Edits to a minibinder against a bacterial four-helix bundle protein

A leucine on the face of a helix marks this site on the target, a bacterial four-helix bundle protein, with tyrosines and charged side chains around it. All structures and outcomes here are computed, so the verdicts reflect predicted interfaces rather than measured affinities.

Target sequence: MLKSYKDLEVYKISYKTALSLHQMTLEFPKHEQYELGSQMRRAATSIPLNIVEGFGRRSSSTDFKNFLRIALGSCNEVMVLLEMIKDLGYLENKVFQELNETYDHLARQIYRLLESWK

Starting binder, 69 residues: MDVSEMRKKLKGSNKEEQKKVLDEFEKMAENFEGEEKKIIKSYIEDARNDKDPKELILQVFFLILPFSQ

A model of the two together, with the target as the first chain:
């Protein structure tokens, strides 16, 4: 039985990885911290935020699913941004592969939750 | 107050109200220490530099909100 959004695996993963990405963006060159870094921080934090907001409205299946769709879109945005910062040389390929796999797995979990919700 | 209520409040807000909220969050950020404080302050800075900061202000609220909320 789900008593809190904190019981959702997608929340736990998305929150933890958002803080990790935030710390990573602080290592970018200063001009990118306000460009790609800012975009990545916003996109990554949007995921757990929308899960929490959707969970709070879960008495409406439509509302919860809509917030999960937004969270899913933000996962895709993060993965695009990860590829861009790797291609620009700001991220080692091994770190990129680990993060990209994490966000791909997270996106699949969010999609399954969305598909299975009442 | 939760995330949905804060989002609704921000939807109707003007630039002056948004600045006041960010000023209050900056005062609250002083109650944090170490890496947590740095993260919160960096989101506040992102919000102050954004042309339409409502989502970023909400993200600051989300980060400052005690995890029991």

That leucine, Leu49, meets the binder's first and fourth helices, while the third lies against the target's Leu19, His22 and Arg41. Every edit is to the binder, and each variant is built from and compared with the reference, the best design so far.

1. Tyrosine 43 to glutamate comes with glutamine 69 to methionine. Tyr43 rests against the target's His22, Arg41 and Thr45, hydrogen bonding to the last two; Gln69 has no steady partner. Predicted affinity falls steeply, and no reliable pose emerges. Replacing a packed ring with a charge is the likelier cause.

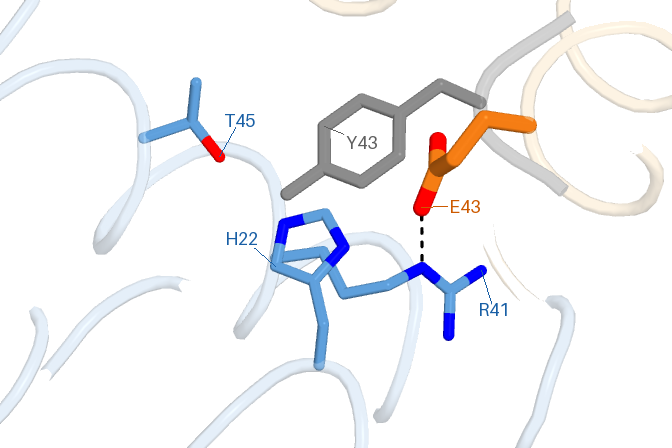
Tyrosine 43 to glutamate near His22, Arg41 and Thr45, with the old side chain gray, the new one orange and target residues blue. The close-ups each come from a single predicted structure, whose polar contacts are dashed; the description keeps to bonds found in a majority of the models.

2. The edits are glutamate 45 to lysine and glutamine 59 to phenylalanine. Glu45 grazes the target's Tyr34, while Gln59, on helix 4, hydrogen bonds to the Arg42 backbone and touches Thr45 and Leu49. This is a much poorer predicted binder. Its placement is uncertain, so contacts cannot explain why.

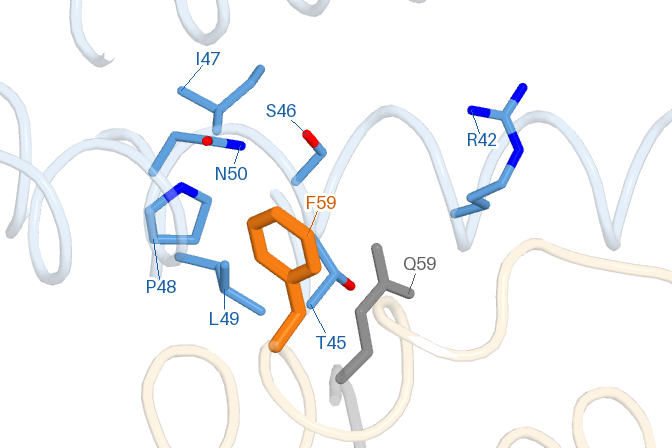
Glutamine 59 to phenylalanine, overlaid on the earlier pose, near target Arg42, Thr45 and Leu49.

3. Leucine 58 to methionine accompanies serine 68 to lysine. Leu58 leans on the target's Leu49, and Ser68 brushes its Lys6. Predicted affinity falls, with no dependable pose. A more flexible side chain at Leu49 or repulsion from Lys6 could be responsible.

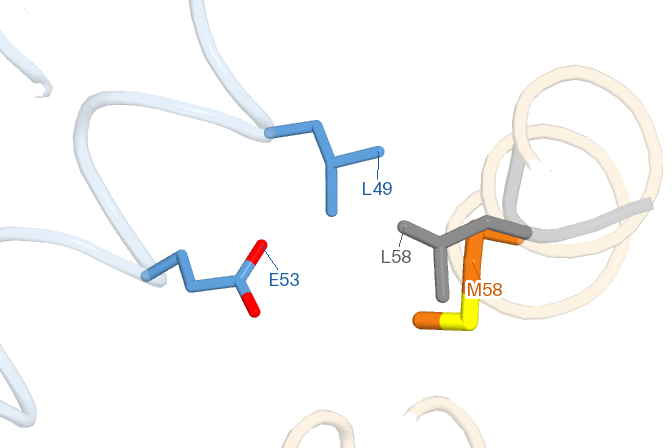
Leucine 58 to methionine beside target Leu49 and Glu53.

4. Arginine 7 to histidine is paired with glutamine 69 to leucine. Arg7, on helix 1, forms a salt bridge with the target's Glu53; Gln69 lacks a regular contact. The pair is expected to reduce affinity greatly. The pose is unresolved, but a short, mostly neutral histidine probably cannot keep the bridge.

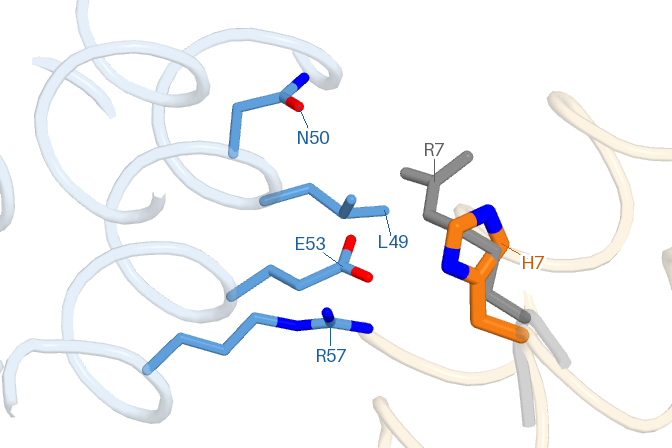
Arginine 7 to histidine, overlaid on the earlier pose, near target Glu53 and Arg57.

5. Serine 4 to asparagine joins isoleucine 39 to tyrosine. Ser4 hydrogen bonds to the target's Glu53 and Arg57, and Ile39 sits against Leu19 and His22. Predicted affinity falls sharply, leaving no trustworthy pose. Either larger side chain may crowd its neighbors.

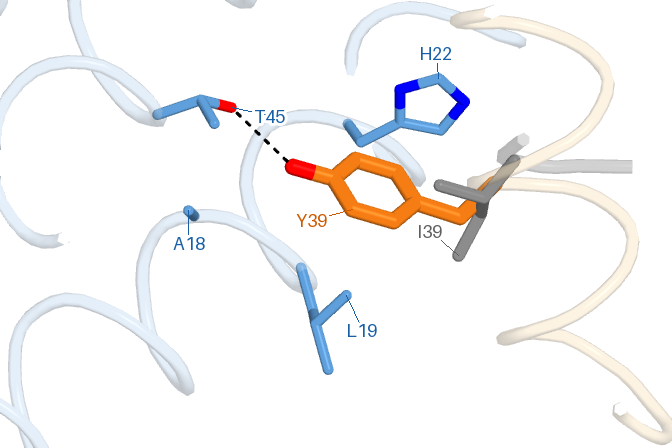
Isoleucine 39 to tyrosine beside target Leu19 and His22.

6. This variant changes arginine 7 to serine and phenylalanine 62 to proline. Arg7 pairs with the target's Glu53, and Phe62 covers Tyr15, Thr45, Pro48 and Leu49. It is a far poorer predicted binder and cannot be placed reliably. Besides the missing charge and ring, proline probably distorts helix 4.

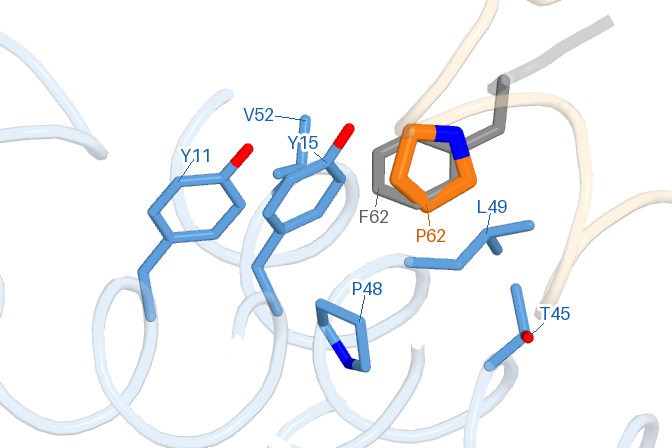
Phenylalanine 62 to proline, overlaid on the earlier pose, near target Tyr15, Pro48 and Leu49.

7. Asparagine 49 to leucine comes with phenylalanine 67 to asparagine. Asn49 skims the target's Tyr34, and the binder's Phe67 lies on Tyr15. Predicted affinity is essentially unchanged, and the starting design remains the reference. The new leucine meets Tyr34 and the Asn67 backbone hydrogen bonds to Tyr5, perhaps offsetting the lost ring.

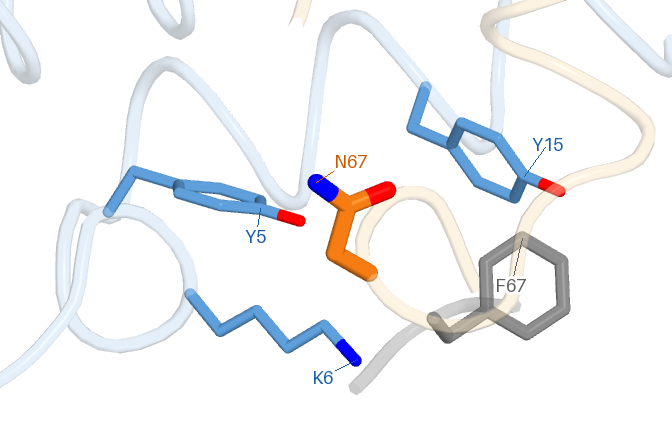
Phenylalanine 67 to asparagine near target Tyr5, Lys6 and Tyr15.

8. Helix 3 takes glutamate 35 to isoleucine and aspartate 46 to serine. The glutamate just reaches the target's Gln23, and Asp46 forms a salt bridge with Arg41. Predicted affinity falls a long way. Losing the bridge may contribute, but without a credible pose the cause stays open.

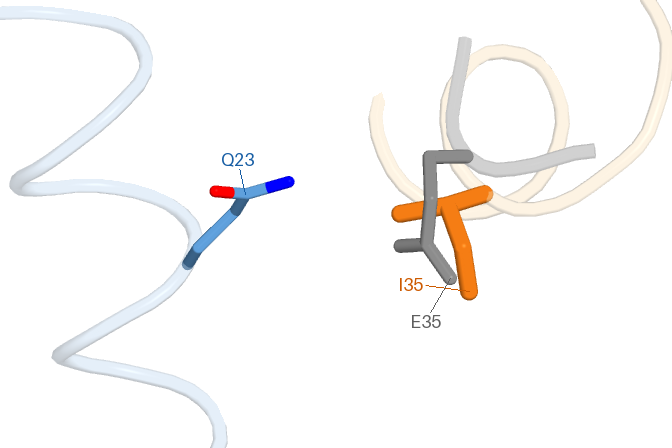
Glutamate 35 to isoleucine, overlaid on the earlier pose, near target Gln23.

9. Methionine 28 to glutamate accompanies glutamine 59 to phenylalanine. Met28, on helix 2, has no steady target contact; Gln59 meets the target's Arg42, Thr45 and Leu49. The variant is a much better predicted binder and becomes the reference. The pose shifts, Phe59 settles among Tyr15, Leu19, Thr45, Pro48 and Leu49, and the binder's Tyr43 hydrogen bonds to the Ala18 backbone. This largely nonpolar patch plausibly suits a ring. Yet variant 2 also has Phe59, so the accompanying edit seems to matter, although Glu28 makes no lasting contact.

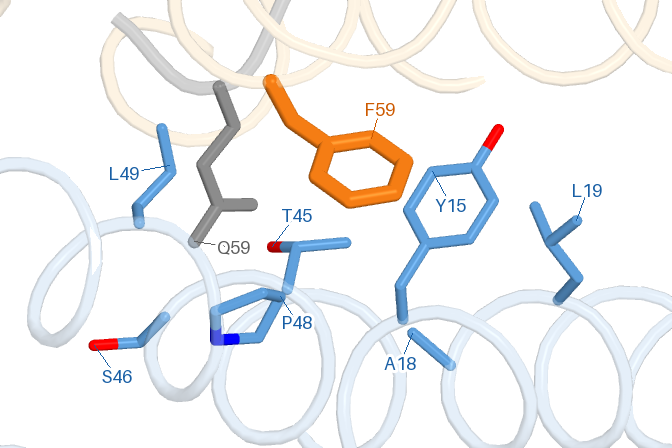
Glutamine 59 to phenylalanine among target Tyr15, Leu19, Thr45, Pro48 and Leu49.

10. The edits are arginine 7 to lysine and glutamate 35 to asparagine. Arg7 bridges to the target's Glu53, and the binder's Glu35 grazes Gln23. They are expected to reduce affinity markedly. Lys7 keeps the bridge, but the binder's Val3 and Ser4 lose Glu53, and Asn35 finds no partner. Charge alone may not hold helix 1 in place.

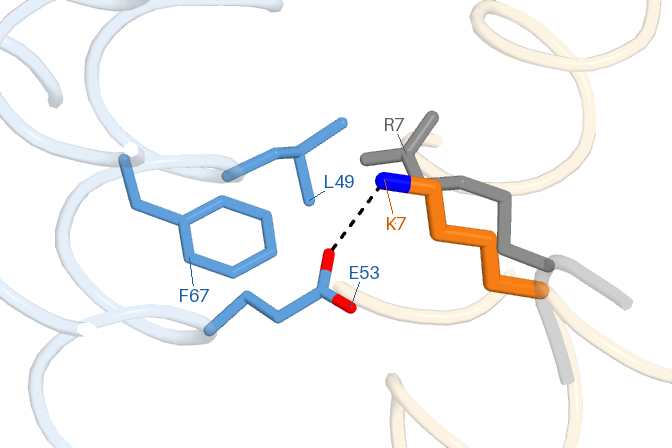
Arginine 7 to lysine beside target Leu49 and Glu53.

11. Tyrosine 43 to leucine joins phenylalanine 67 to glutamate. Tyr43 bonds to the target's Ala18 backbone and touches Leu19 and His22; the phenylalanine now only brushes Lys6. Predicted affinity falls. Leu43 retains just His22, and Glu67 skims Tyr5 and Lys6. Tyrosine's reach and hydroxyl are probably missed.

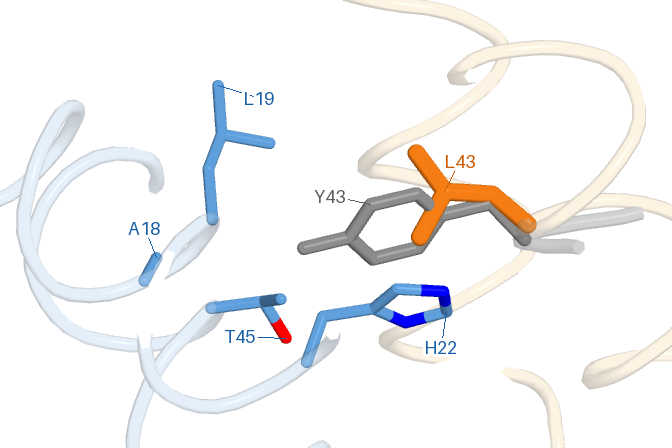
Tyrosine 43 to leucine near target Ala18, Leu19 and His22.

12. Glutamate 45 to lysine is combined with aspartate 46 to serine. Glu45 has no steady partner, while Asp46 touches the target's His22 and bridges to Arg41. Predicted affinity rises strongly, and both edits enter the reference. The new serine hydrogen bonds to His22, the binder's Asp50 switches its bridge from Arg42 to Arg41, and Lys45 stays off the interface. That rearrangement may explain the gain. Both edits appear in poorer variants of the starting design (2 and 8), which suggests that context matters.

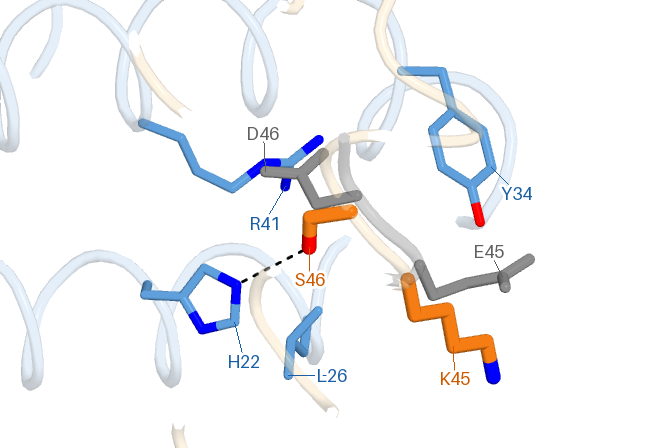
Aspartate 46 to serine and glutamate 45 to lysine near target His22, Tyr34 and Arg41.

13. Aspartate 50 to glutamate comes with glutamate 55 to tryptophan. Asp50, in a loop, engages the target's Ser38 and Arg41; Glu55 touches Arg42 and Leu49 and hydrogen bonds to the target's Ser46. This is a poorer predicted binder. Glu50 preserves the loop's contacts, whereas Trp55 keeps only Arg42, making the bulky ring the likelier cause.

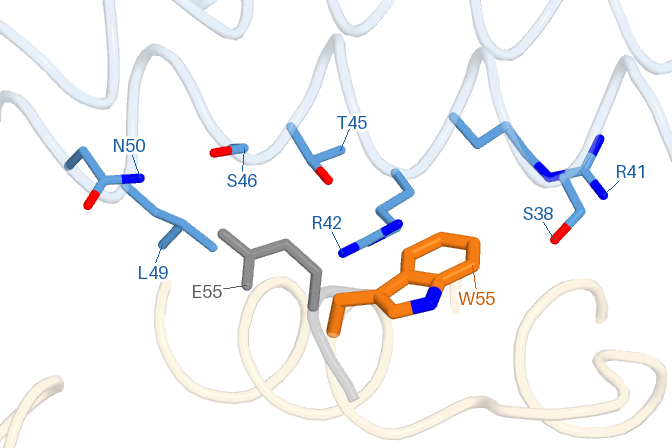
Glutamate 55 to tryptophan near target Arg42, Ser46 and Leu49.

14. Serine 13 to methionine and proline 66 to valine alter a loop and helix 4, where neither old residue steadily touches the target. The pair is expected to enhance affinity and is carried forward. Met13 remains unengaged, Val66 grazes the target's Tyr5 and Lys6, and the binder's Asp50 and Asp52 now meet Arg42. Removing proline may regularize the helix, though neither edit is tested alone.

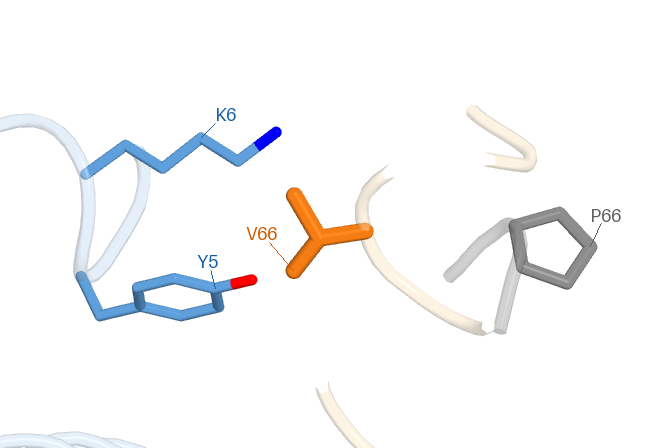
Proline 66 to valine, with the old binder overlaid on the new pose, near target Tyr5 and Lys6.

15. Valine 3 to methionine accompanies valine 66 to glutamine. Val3 rests on the target's Glu53, and Val66 lightly meets Tyr5 and Lys6. Predicted affinity falls. Gln66 hydrogen bonds to Tyr5, Lys6 and Tyr11, but Met3 only brushes Leu49, and helix 1 loses packing against Glu53. Hydrogen bonds at the rim compete with water and may not repay that loss.

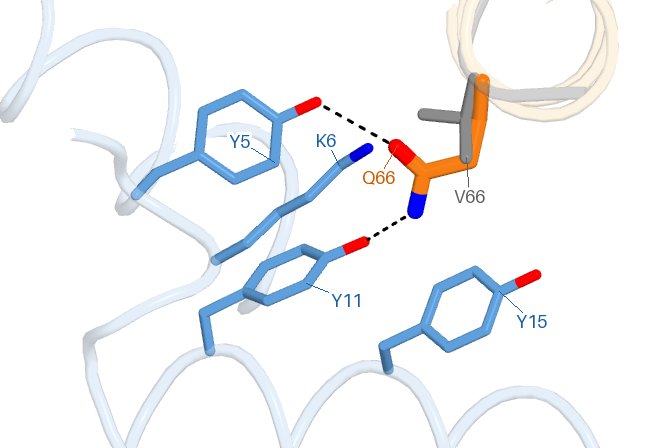
Valine 66 to glutamine near target Tyr5, Lys6 and Tyr11.

16. Arginine 7 to lysine is paired with leucine 63 to valine. Arg7 lies along the target's Glu53 and bridges to it; Leu63 sits on Tyr15. The result is a much poorer predicted binder. Lys7 keeps the bridge without the packing, and Val63 scarcely reaches Tyr15. Either shortened side chain could be responsible.

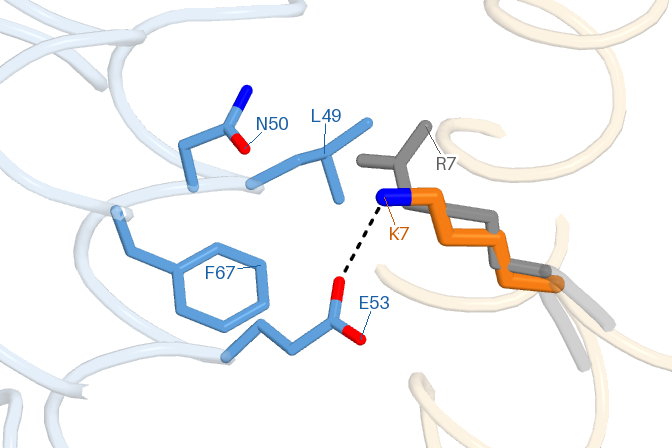
Arginine 7 to lysine near target Leu49, Asn50 and Glu53.

17. The loop before helix 4 takes lysine 51 to glycine and aspartate 52 to tyrosine. Lys51 bridges to the target's Glu35, and Asp52 touches Arg42. Predicted affinity holds about level, so the reference stands. Neither new residue keeps a contact, while Asp50 moves its bridge to the target's Arg41. The loop appears able to trade partners cheaply.

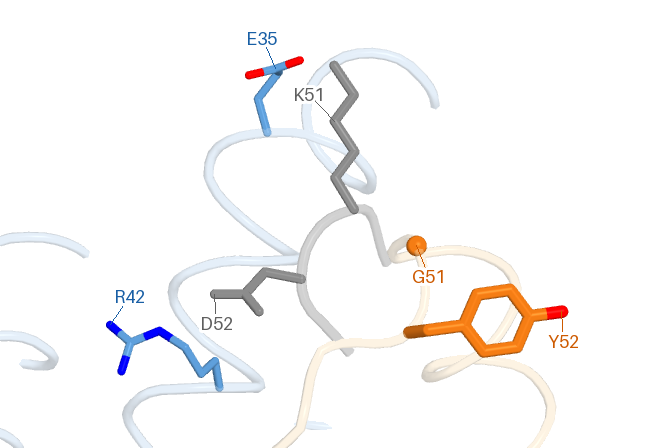
Lysine 51 to glycine and aspartate 52 to tyrosine near target Glu35 and Arg42.

18. Serine 4 to arginine joins glutamate 55 to phenylalanine. Ser4 hydrogen bonds to the target's Glu53 and Arg57, and Glu55 to the target's Ser46. The edits are expected to reduce affinity. Arg4 puts a positive charge beside Arg57, and Phe55 lies on Ser46 and Leu49 without a hydrogen bond. Repulsion and lost polar bonds may both contribute.

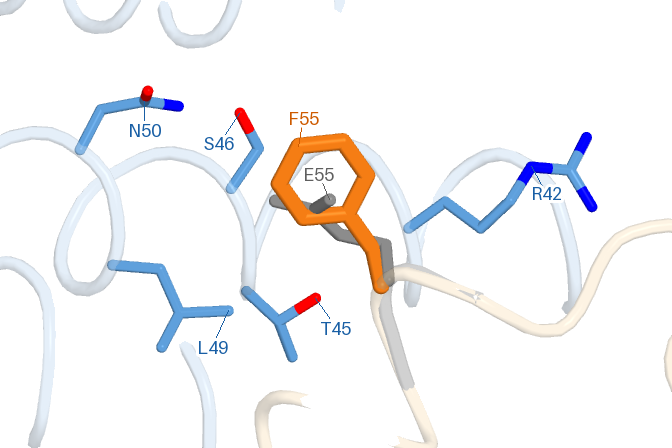
Glutamate 55 to phenylalanine near target Ser46 and Leu49.

19. Arginine 7 to lysine comes with phenylalanine 59 to valine. Arg7 pairs with the target's Glu53, and Phe59 spans Tyr15, Leu19, Thr45 and Leu49. Predicted affinity falls heavily, and no convincing pose remains. Valine is probably too small for this patch, although Lys7 also accompanies large losses in variants 10 and 16.

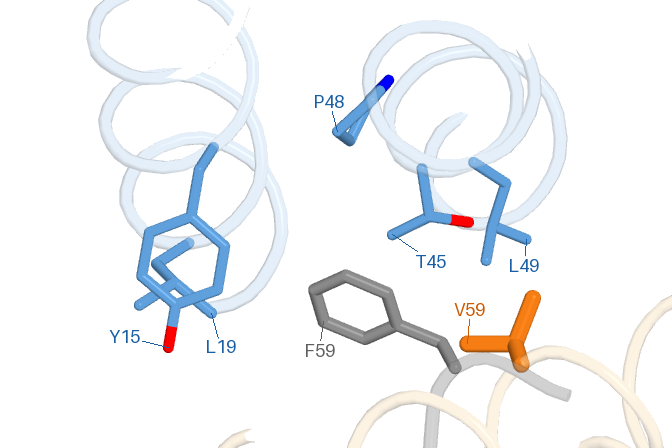
Phenylalanine 59 to valine among target Tyr15, Leu19, Thr45 and Leu49.

The best design is variant 14, a far better predicted binder than the start, with a confidently modelled interface. It carries Met13, Glu28, Lys45, Ser46, Phe59 and Val66.

Final sequence: MDVSEMRKKLKGMNKEEQKKVLDEFEKEAENFEGEEKKIIKSYIKSARNDKDPKELILFVFFLILVFSQ

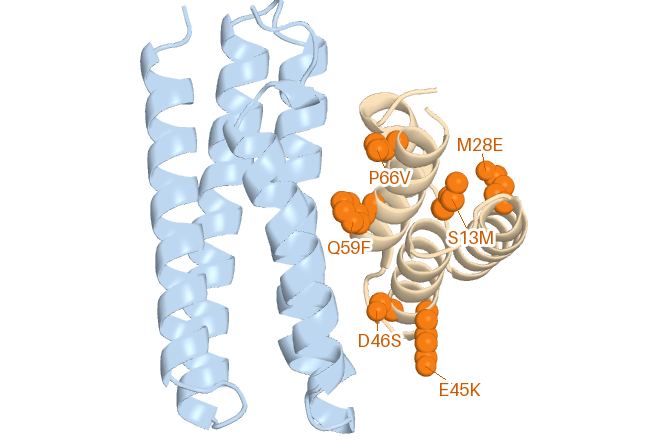
The final complex, with the target pale blue, the binder pale orange and side chains that differ from the start as orange spheres.

The predictions favor large nonpolar side chains on helix 4: Phe59 and Phe62, flanked by Leu58 and Leu63, cover the target around Tyr15 and Leu49. On helix 3 they favor Ile39 against Leu19, Tyr43 reaching the Ala18 backbone and, in this setting, serine at 46 for His22. The preferred polar anchors are a small Ser4 at the target's Glu53 and Arg57, Arg7 at Glu53, and Glu55 at the target's Ser46. Binder positions 49, 51, 52 and 67 look more tolerant.

The predictions argue against replacing Arg7, even with lysine, shrinking the central nonpolar residues, putting proline in helix 4 or placing positive charge beside the target's Arg57. Because the edits come in pairs, each preference is an inference and may change with the surrounding sequence.